The target is a coil containing protein from an unclassified Caudoviricetes virus.

Target sequence: MITVTLQQIKHARPCEGGWKKVLKANGGSKADFNKPFPLVSILDSNDLDDTLWVISSVKSMREHDEIWRKFSSWCALQNIDKISEYCSSEDYKLIVNWLETNDPDLRESAESAARSAAESAWSAAWSAARSAAESAAESAARSAARSAAWSARSAAESAWSAARSAWSAAESAQEKKLRDLLGGE

Starting minibinder sequence: MSAAAVANFLNHPSFMLSDPSIGSIPRNRRIQKRLDKVYERFKKAGQQDEFFQLLAESLETFKGKTPDEIAEEKFKLIDEMEKIVKELE

Backbone model:
């Protein structure tokens, strides 16, 4: 069971809103600032973001760096299919193997392959955005609110709505995974 | 505006694969949450086209940069969008 104290959190200078929630959950005005409590409880009193903030900001959390690396690798793996077209099958397998094992012998080669694949994906996104910006500049020369404008907006809003749904699903999955890792300690 | 460009900006795998540190996760989530709040302000003002235009134009600033530098550019973009939407409200 990974634990933390209110004193450790306070020392890291938390935001007022997050601090009030964790303080209230741990005794409020009667809190014992040196009493250890389960880190996982912050998922319930606060949220995933505040829990991740404690993990990254409270110095004693570094004692558990292996667990945090495991969580980070798992998060990266949830998006691995998005780079498959930007790297060879050999590089893809190398990246997956490194993320699944955290084998230090694989790290340098896997990170290099991941950066190359990410840069290729980024370059493709850049080319698409440049083409869209050129089209938008031509449309901006016309009067707004035309049928072309509403058609382009509809596609962009659909992509934005899909991204919001993906963020929400990722948050839920990340919370569940972190709870499993923290509860198994 | 290309739907692919918007999707790639928001779900780009490079941020998860090239910077797998535990600290990058809350940073990326904060960026996503702030950007979503700014989008809602633009939408309430009827200015979604301006939001998507700013988003698309910003992708040029990420070329050749590290994950930390890209995160800084994203925070700068959000700050700029907040200033713009404040004038539109």
């Amino acid at each position: 069971m990974i634990t933390v104290t209110l004193q450790q959190i306070k020392h890291a200078r938390p935001c007022e809103g997050g601090w009030k929630k964790v303080l209230k959950a741990n005794g409020g005005s009667k809190a014992d600032f040196n009493k250890p409590f389960p880190l996982v409880s912050i998922l319930d009193s606060n949220d995933l973001d505040d829990t991740l903030w404690v993990i990254s900001s409270v110095k004693s959390m570094r004692e558990h760096d292996e667990i945090w690396r495991k969580f980070s690798s798992w998060c990266a793996l949830q998006n691995i299919d998005k780079i498959s077209e930007y790297c060879s099958s050999e590089d893809y397998k190398l990246i997956v193997n490194w993320l699944e094992t955290n084998d230090p012998d694989l790290r340098e080669s896997a990170e290099s392959a991941a950066r190359s694949a990410a840069e290729s994906a980024w370059s493709a996104a850049w080319s698409a955005a440049r083409s869209a910006a050129e089209s938008a500049a031509e449309s901006a020369a016309r009067s707004a609110a035309r049928s072309a404008a509403w058609s382009a907006r509809s596609a962009a809003e659909s992509a934005w709505s899909a991204a919001r749904s993906a963020w929400s699903a990722a948050e839920s999955a990340q919370e569940k995974k972190l709870r499993d890792l923290l509860g198994g300690e | 505006m290309s739907a692919a460009a918007v999707a790639n900006f928001l779900n780009h795998p490079s941020f998860m694969l090239s910077d797998p540190s535990i600290g990058s996760i809350p940073r990326n989530r904060r960026i996503q949450k702030r950007l979503d709040k700014v989008y809602e302000r633009f939408k309430k003002a009827g200015q979604q086209d301006e939001f998507f235009q700013l988003l698309a134009e910003s992708l040029e600033t990420f070329k050749g940069k590290t994950p930390d530098e890209i995160a800084e550019e994203k925070f700068k973009l959000i700050d700029e969008m907040e200033k713009i939407v404040k004038e539109l409200e």

All structures and binding effects described here are computed, not measured.

Round 1. In the starting design, the first baseline, binder Ser14 (helix 1) rests against target Ala118, and binder Gln32 (helix 2) against target Trp167. What does S14V/Q32W do?

Result: Predicted binding is stronger, and both edits are kept. The binder shifts its pose, with Val14 meeting target Ile83 and Trp32 spreading across target Trp160, Ala163, Arg164 and Trp167. Added nonpolar contact may help, but this round cannot separate the two edits.

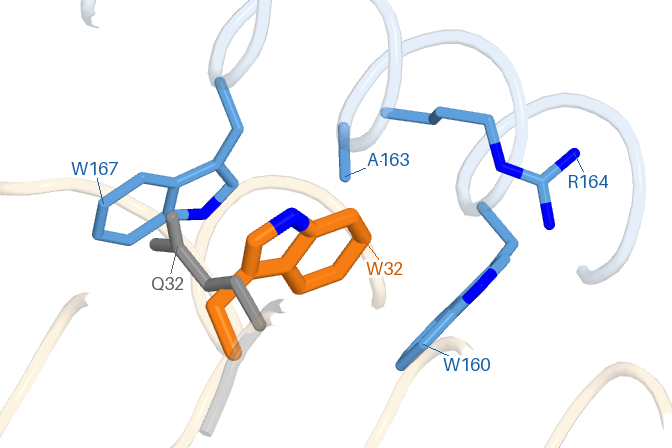
Q32W near target Trp160, Ala163, Arg164 and Trp167, with the old side chain gray, the new one orange and target residues blue. Throughout, dashed lines are the polar contacts of just the one model drawn; the text goes by what most predictions agree on, which may be fewer bonds.

Round 2. Binder Tyr39 (helix 2) lies against target Trp160, and binder Leu59 (helix 3) against target Trp122 and Trp126. How does Y39R/L59A fare?

Result: It is far inferior by the score, and the baseline stays. Arg39 still touches target Trp160 and forms a salt bridge with Glu157, but sits near the like-charged Arg164. Ala59 only grazes the target. Repulsion, lost hydrophobic packing or both could be responsible.

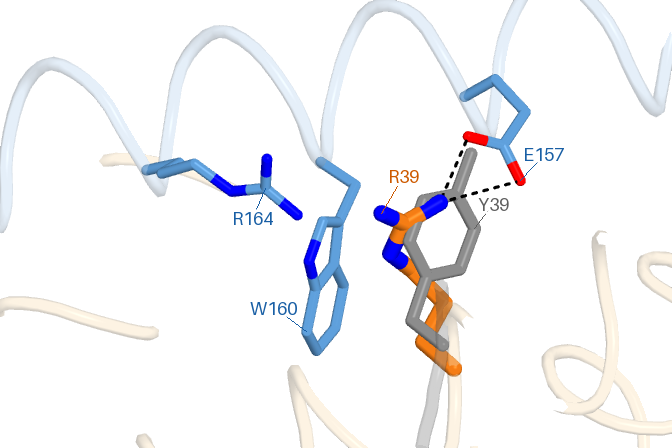
Y39R near target Glu157, Trp160 and Arg164.

Round 3. Binder Pro26 (helix 2) touches target Leu52. What follows from P26L?

Result: The edit is predicted to stabilize the complex and joins the baseline. Leu26 contacts target Asp49, Leu52 and Trp53, and binder Ile22 now reaches Leu52 too. Leucine probably covers this largely hydrophobic patch more fully, and it also suits a helix better than proline does.

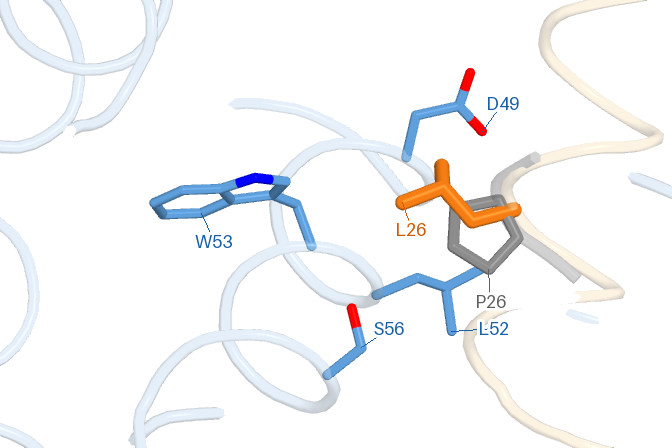
P26L near target Asp49, Leu52, Trp53 and Ser56.

Round 4. Binder Glu40 (helix 2) forms a salt bridge with target Arg164. What happens when E40K reverses its charge?

Result: Predicted binding is about the same, so Glu40 remains. Lys40 replaces the bridge with a positive charge close to the arginine. The bridge may simply be worth little, as is common for ion pairs exposed to water.

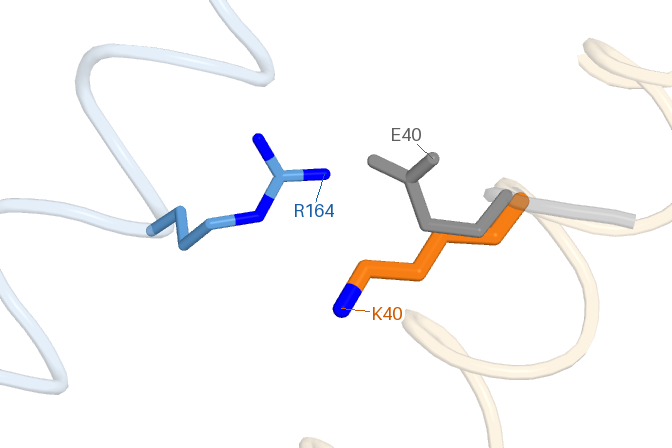
E40K near target Arg164.

Round 5. Binder Met16 (helix 1) only brushes target Ala76 and Asn79. Binder Arg29 (helix 2) touches target Leu48 and makes salt bridges with Asp49 and Glu171. What is the effect of M16L/R29N?

Result: The pair is predicted to boost binding and is carried forward. Leu16 settles against target Cys75 and Ala76, while Asn29 trades the salt bridges for a hydrogen bond to Asp49. A closer fit at 16 could explain the gain, though neither edit is tested alone.

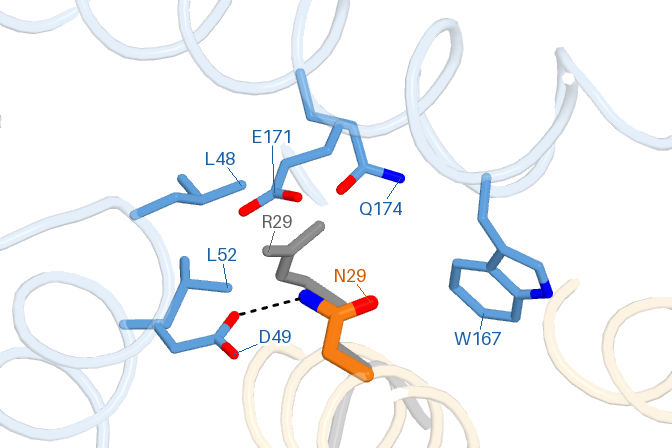
R29N near target Leu48, Asp49, Leu52, Trp167, Glu171 and Gln174.

Round 6. Binder Leu16 sits on target Cys75 and Ala76, and binder Phe52 (helix 3) on target Ala156, Glu157 and Trp160. How does L16M/F52Q compare?

Result: Predicted binding is weaker, and neither edit is kept. Met16 retains only target Cys75, and Gln52 only Ala156. The loss could come from removing an aromatic ring beside target Trp160, from a looser fit at 16, or from both.

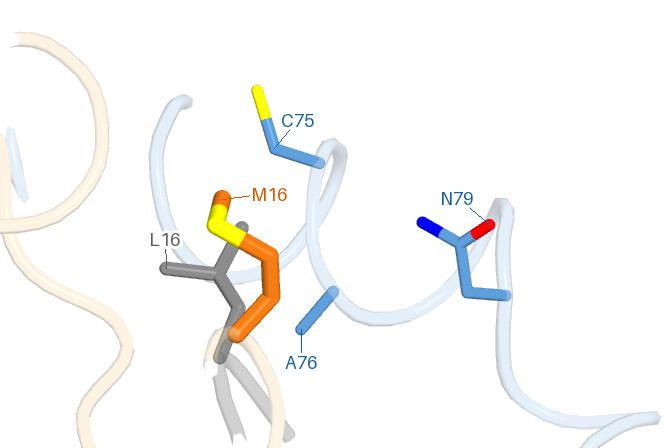
L16M near target Cys75, Ala76 and Asn79.

Round 7. Binder Ala5 (helix 1) just reaches target Ala129, while binder Trp32 covers target Trp160, Ala163, Arg164 and Trp167. What comes of A5I/W32Q?

Result: The variant is level with the baseline by the score and is set aside. Ile5 contacts target Ala129 and Ala133, and Gln32 keeps only Trp167. Either the edits offset each other or neither matters much.

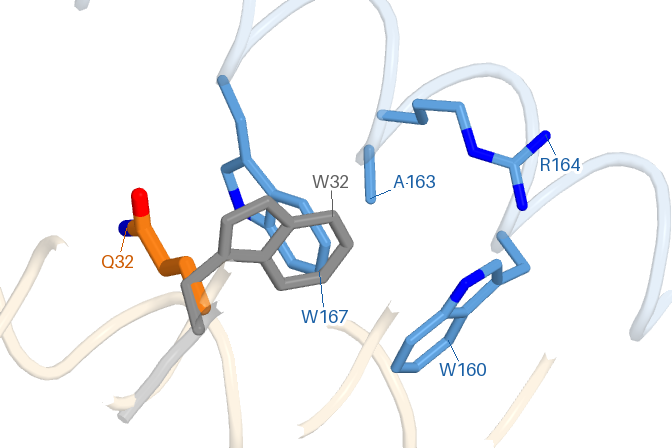
W32Q near target Trp160, Ala163, Arg164 and Trp167.

Round 8. Binder Leu10 (helix 1) has no lasting contact with the target, and binder Trp32 still spans the patch from target Trp160 to Trp167. What does L10A/W32Q do?

Result: Predicted binding hardly changes, and the baseline stands. Ala10 and Gln32 each touch target Trp167. Trp32 has now been removed twice without evident cost, which suggests that its broad contact is dispensable.

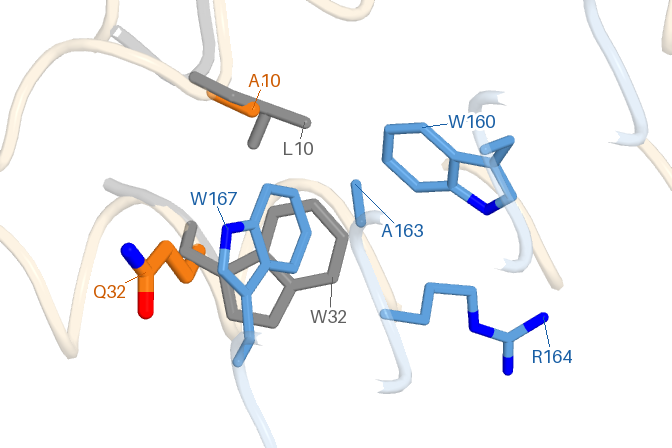
W32Q and L10A near target Trp160, Ala163, Arg164 and Trp167.

Round 9. Binder Ala5 makes only glancing contact with target Ala129. How does A5I perform alone?

Result: It is predicted to leave the complex about as stable, and is not adopted. Ile5 reaches target Ala129, Ala132 and Ala133, but binder His12 and Leu16 lose contact with target Trp122 and Cys75, respectively. With no gain here, A5I is unlikely to have masked a cost of W32Q in round 7.

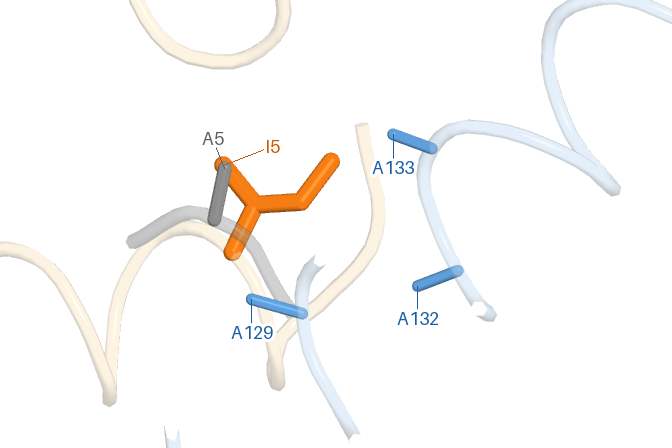
A5I near target Ala129, Ala132 and Ala133.

Round 10. Binder Leu16 lies on target Cys75 and Ala76, and binder Phe62 (helix 3) skims target Trp122 and Trp126. What is the outcome of L16W/F62A?

Result: The pair is predicted to diminish binding and is dropped. Trp16 leaves target Cys75 and Ala76 for Asn79, while Ala62 touches Trp122. Tryptophan may be too bulky for the site at 16, but losing Phe62 could also disturb the binder's own packing.

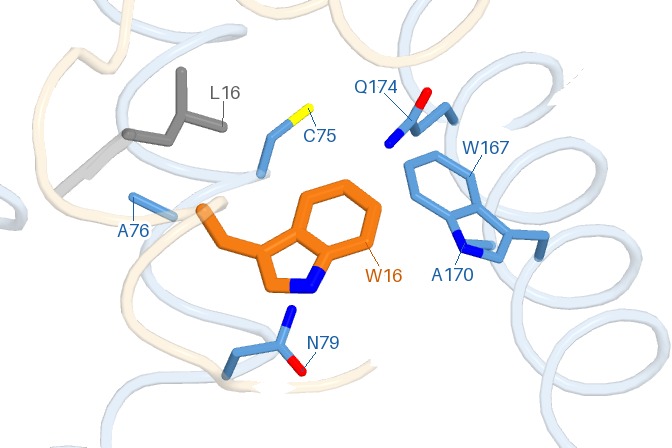
L16W near target Cys75, Ala76, Asn79, Trp167, Ala170 and Gln174.

Round 11. Binder Pro13 (helix 1) rests on target Asn79. What does P13F bring?

Result: It is predicted to destabilize the complex, so Pro13 stays. Phe13 still touches target Asn79, but the pose shifts: binder His12 and Phe15 lose target Trp122, and binder Val14 loses Lys82. The large ring seems to unseat this stretch of helix 1.

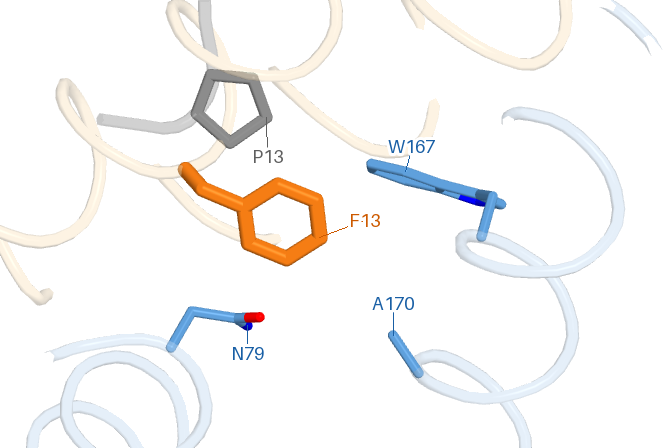
P13F near target Asn79, Trp167 and Ala170.

Round 12. In the current baseline, binder Val14 nestles among target Lys82, Ile83 and Ala118. How does V14Y fare?

Result: Predicted binding is weaker, and Val14 is retained. Tyr14 gives up all three contacts and only grazes target Trp122, while binder Leu17 loses target Asn79. The site appears to fit a compact nonpolar side chain, with too little room for tyrosine.

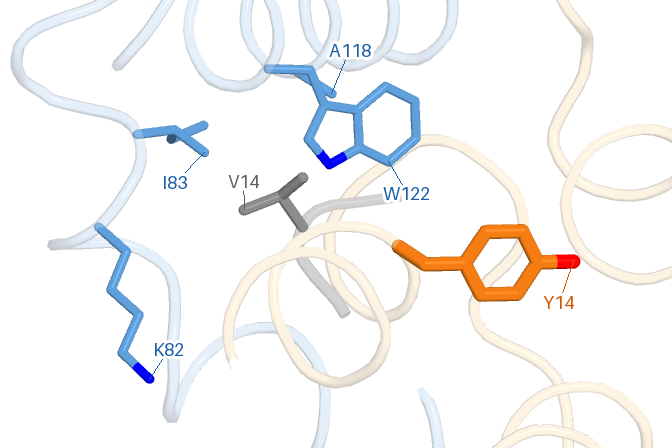
V14Y near target Lys82, Ile83, Ala118 and Trp122.

Round 13. Binder Asn11 (helix 1) makes no consistent target contact, and binder Lys33 (helix 2) forms salt bridges with target Asp49 and Glu171. What does N11V/K33R change?

Result: The score is much the same, and the baseline holds. Val11 merely brushes target Trp167, and Arg33 keeps both bridges. Either positive side chain seems to suit this acidic pair.

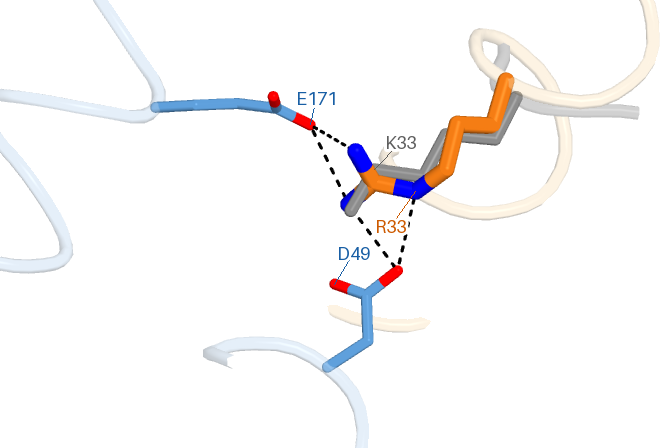
K33R near target Asp49 and Glu171.

Round 14. Binder Leu10 has no stable partner on the target. What does L10A do by itself?

Result: Predicted binding is essentially unchanged, and Leu10 stays. Ala10 makes only faint contact with target Lys82 and Ala163. The leucine appears to add little, and its removal probably hid no cost of W32Q in round 8.

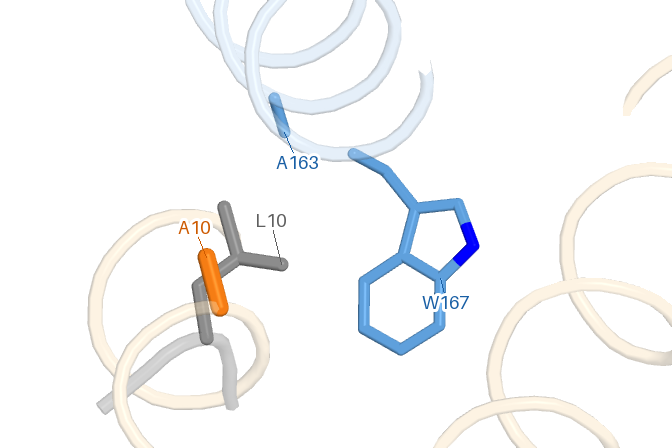
L10A near target Ala163 and Trp167.

Round 15. Binder Leu10 lacks a regular target contact, and binder Ser21, in the loop before helix 2, lightly touches target Ser72. How does L10K/S21P compare?

Result: It is inferior by the score and is discarded. Lys10 grazes target Ala166, and Pro21 grazes Trp68, Arg69 and Ser72. Binder Val14, Phe15 and Ser18 lose contact with target Lys82, Trp122 and Arg115, respectively. The new charge or a stiffer loop might displace helix 1, but the contacts do not say which.

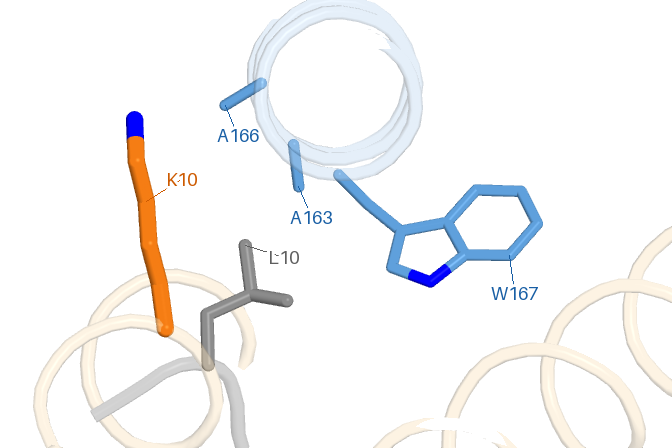
L10K near target Ala163, Ala166 and Trp167.

Round 16. Binder Leu17 (helix 1) sits against target Ala76, Asn79, Ile80 and Ile83, and binder Glu40 pairs with target Arg164. What follows from L17K/E40Y?

Result: The pair is predicted to destabilize the complex and is not kept. Lys17 holds no lasting target contact, while Tyr40 lies against target Arg164. Since losing the Glu40 bridge was tolerated in round 4, the likelier cause is a charge at the mostly hydrophobic site of Leu17, though Tyr40 may contribute.

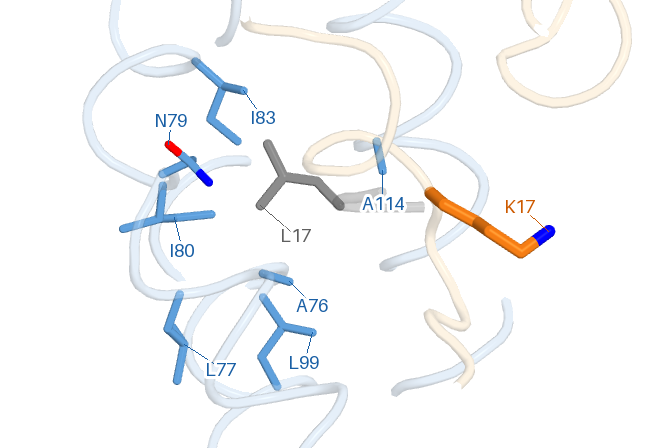
L17K near target Ala76, Leu77, Asn79, Ile80, Ile83, Leu99 and Ala114.

The best design overall is the baseline from round 5, carrying S14V/M16L/P26L/R29N/Q32W. It is far superior to the start by the score, and its interface is predicted with confidence.

Final sequence: MSAAAVANFLNHPVFLLSDPSIGSILRNNRIWKRLDKVYERFKKAGQQDEFFQLLAESLETFKGKTPDEIAEEKFKLIDEMEKIVKELE

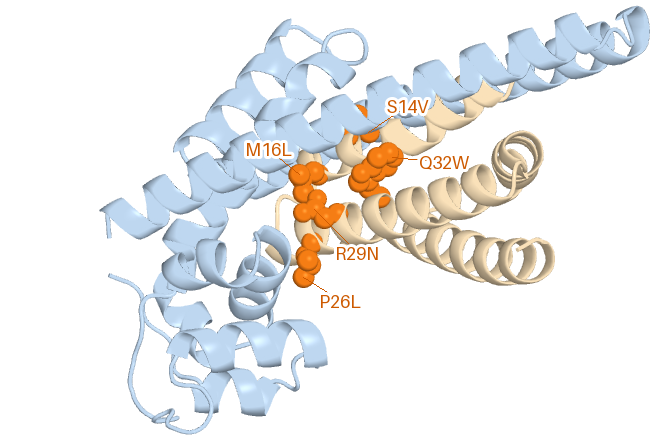
The final complex, with the target pale blue, the binder pale orange and the side chains that differ from the start as orange spheres.

For this target, the predictions favor nonpolar side chains of well-matched size. On binder helix 1, that means Pro13 at target Asn79, Val14 among Lys82, Ile83 and Ala118, Leu16 on Cys75 and Ala76, and Leu17 against Ile80 and Ile83. On helix 2, Leu26 against target Leu52 and Trp53 is the one gain traced to a single edit. The predictions also favor keeping binder Tyr39 and Phe52 beside target Trp160, and binder Leu59 near target Trp126, although the evidence at these positions, as at 16 and 17, comes from paired edits.

Other binder positions look more forgiving. Lysine or arginine at 33 suits target Asp49 and Glu171, and Asn29 can hydrogen-bond to Asp49 in place of a salt bridge. The salt bridge at 40, the tryptophan at 32 and extra bulk at 5 or 10 bring little predicted benefit.

The predictions argue against large aromatic residues at binder positions 13 and 14. Less certainly, they disfavor tryptophan at 16, a charge at 17, the L10K/S21P combination, and stripping hydrophobic side chains from the face that meets the target's tryptophans.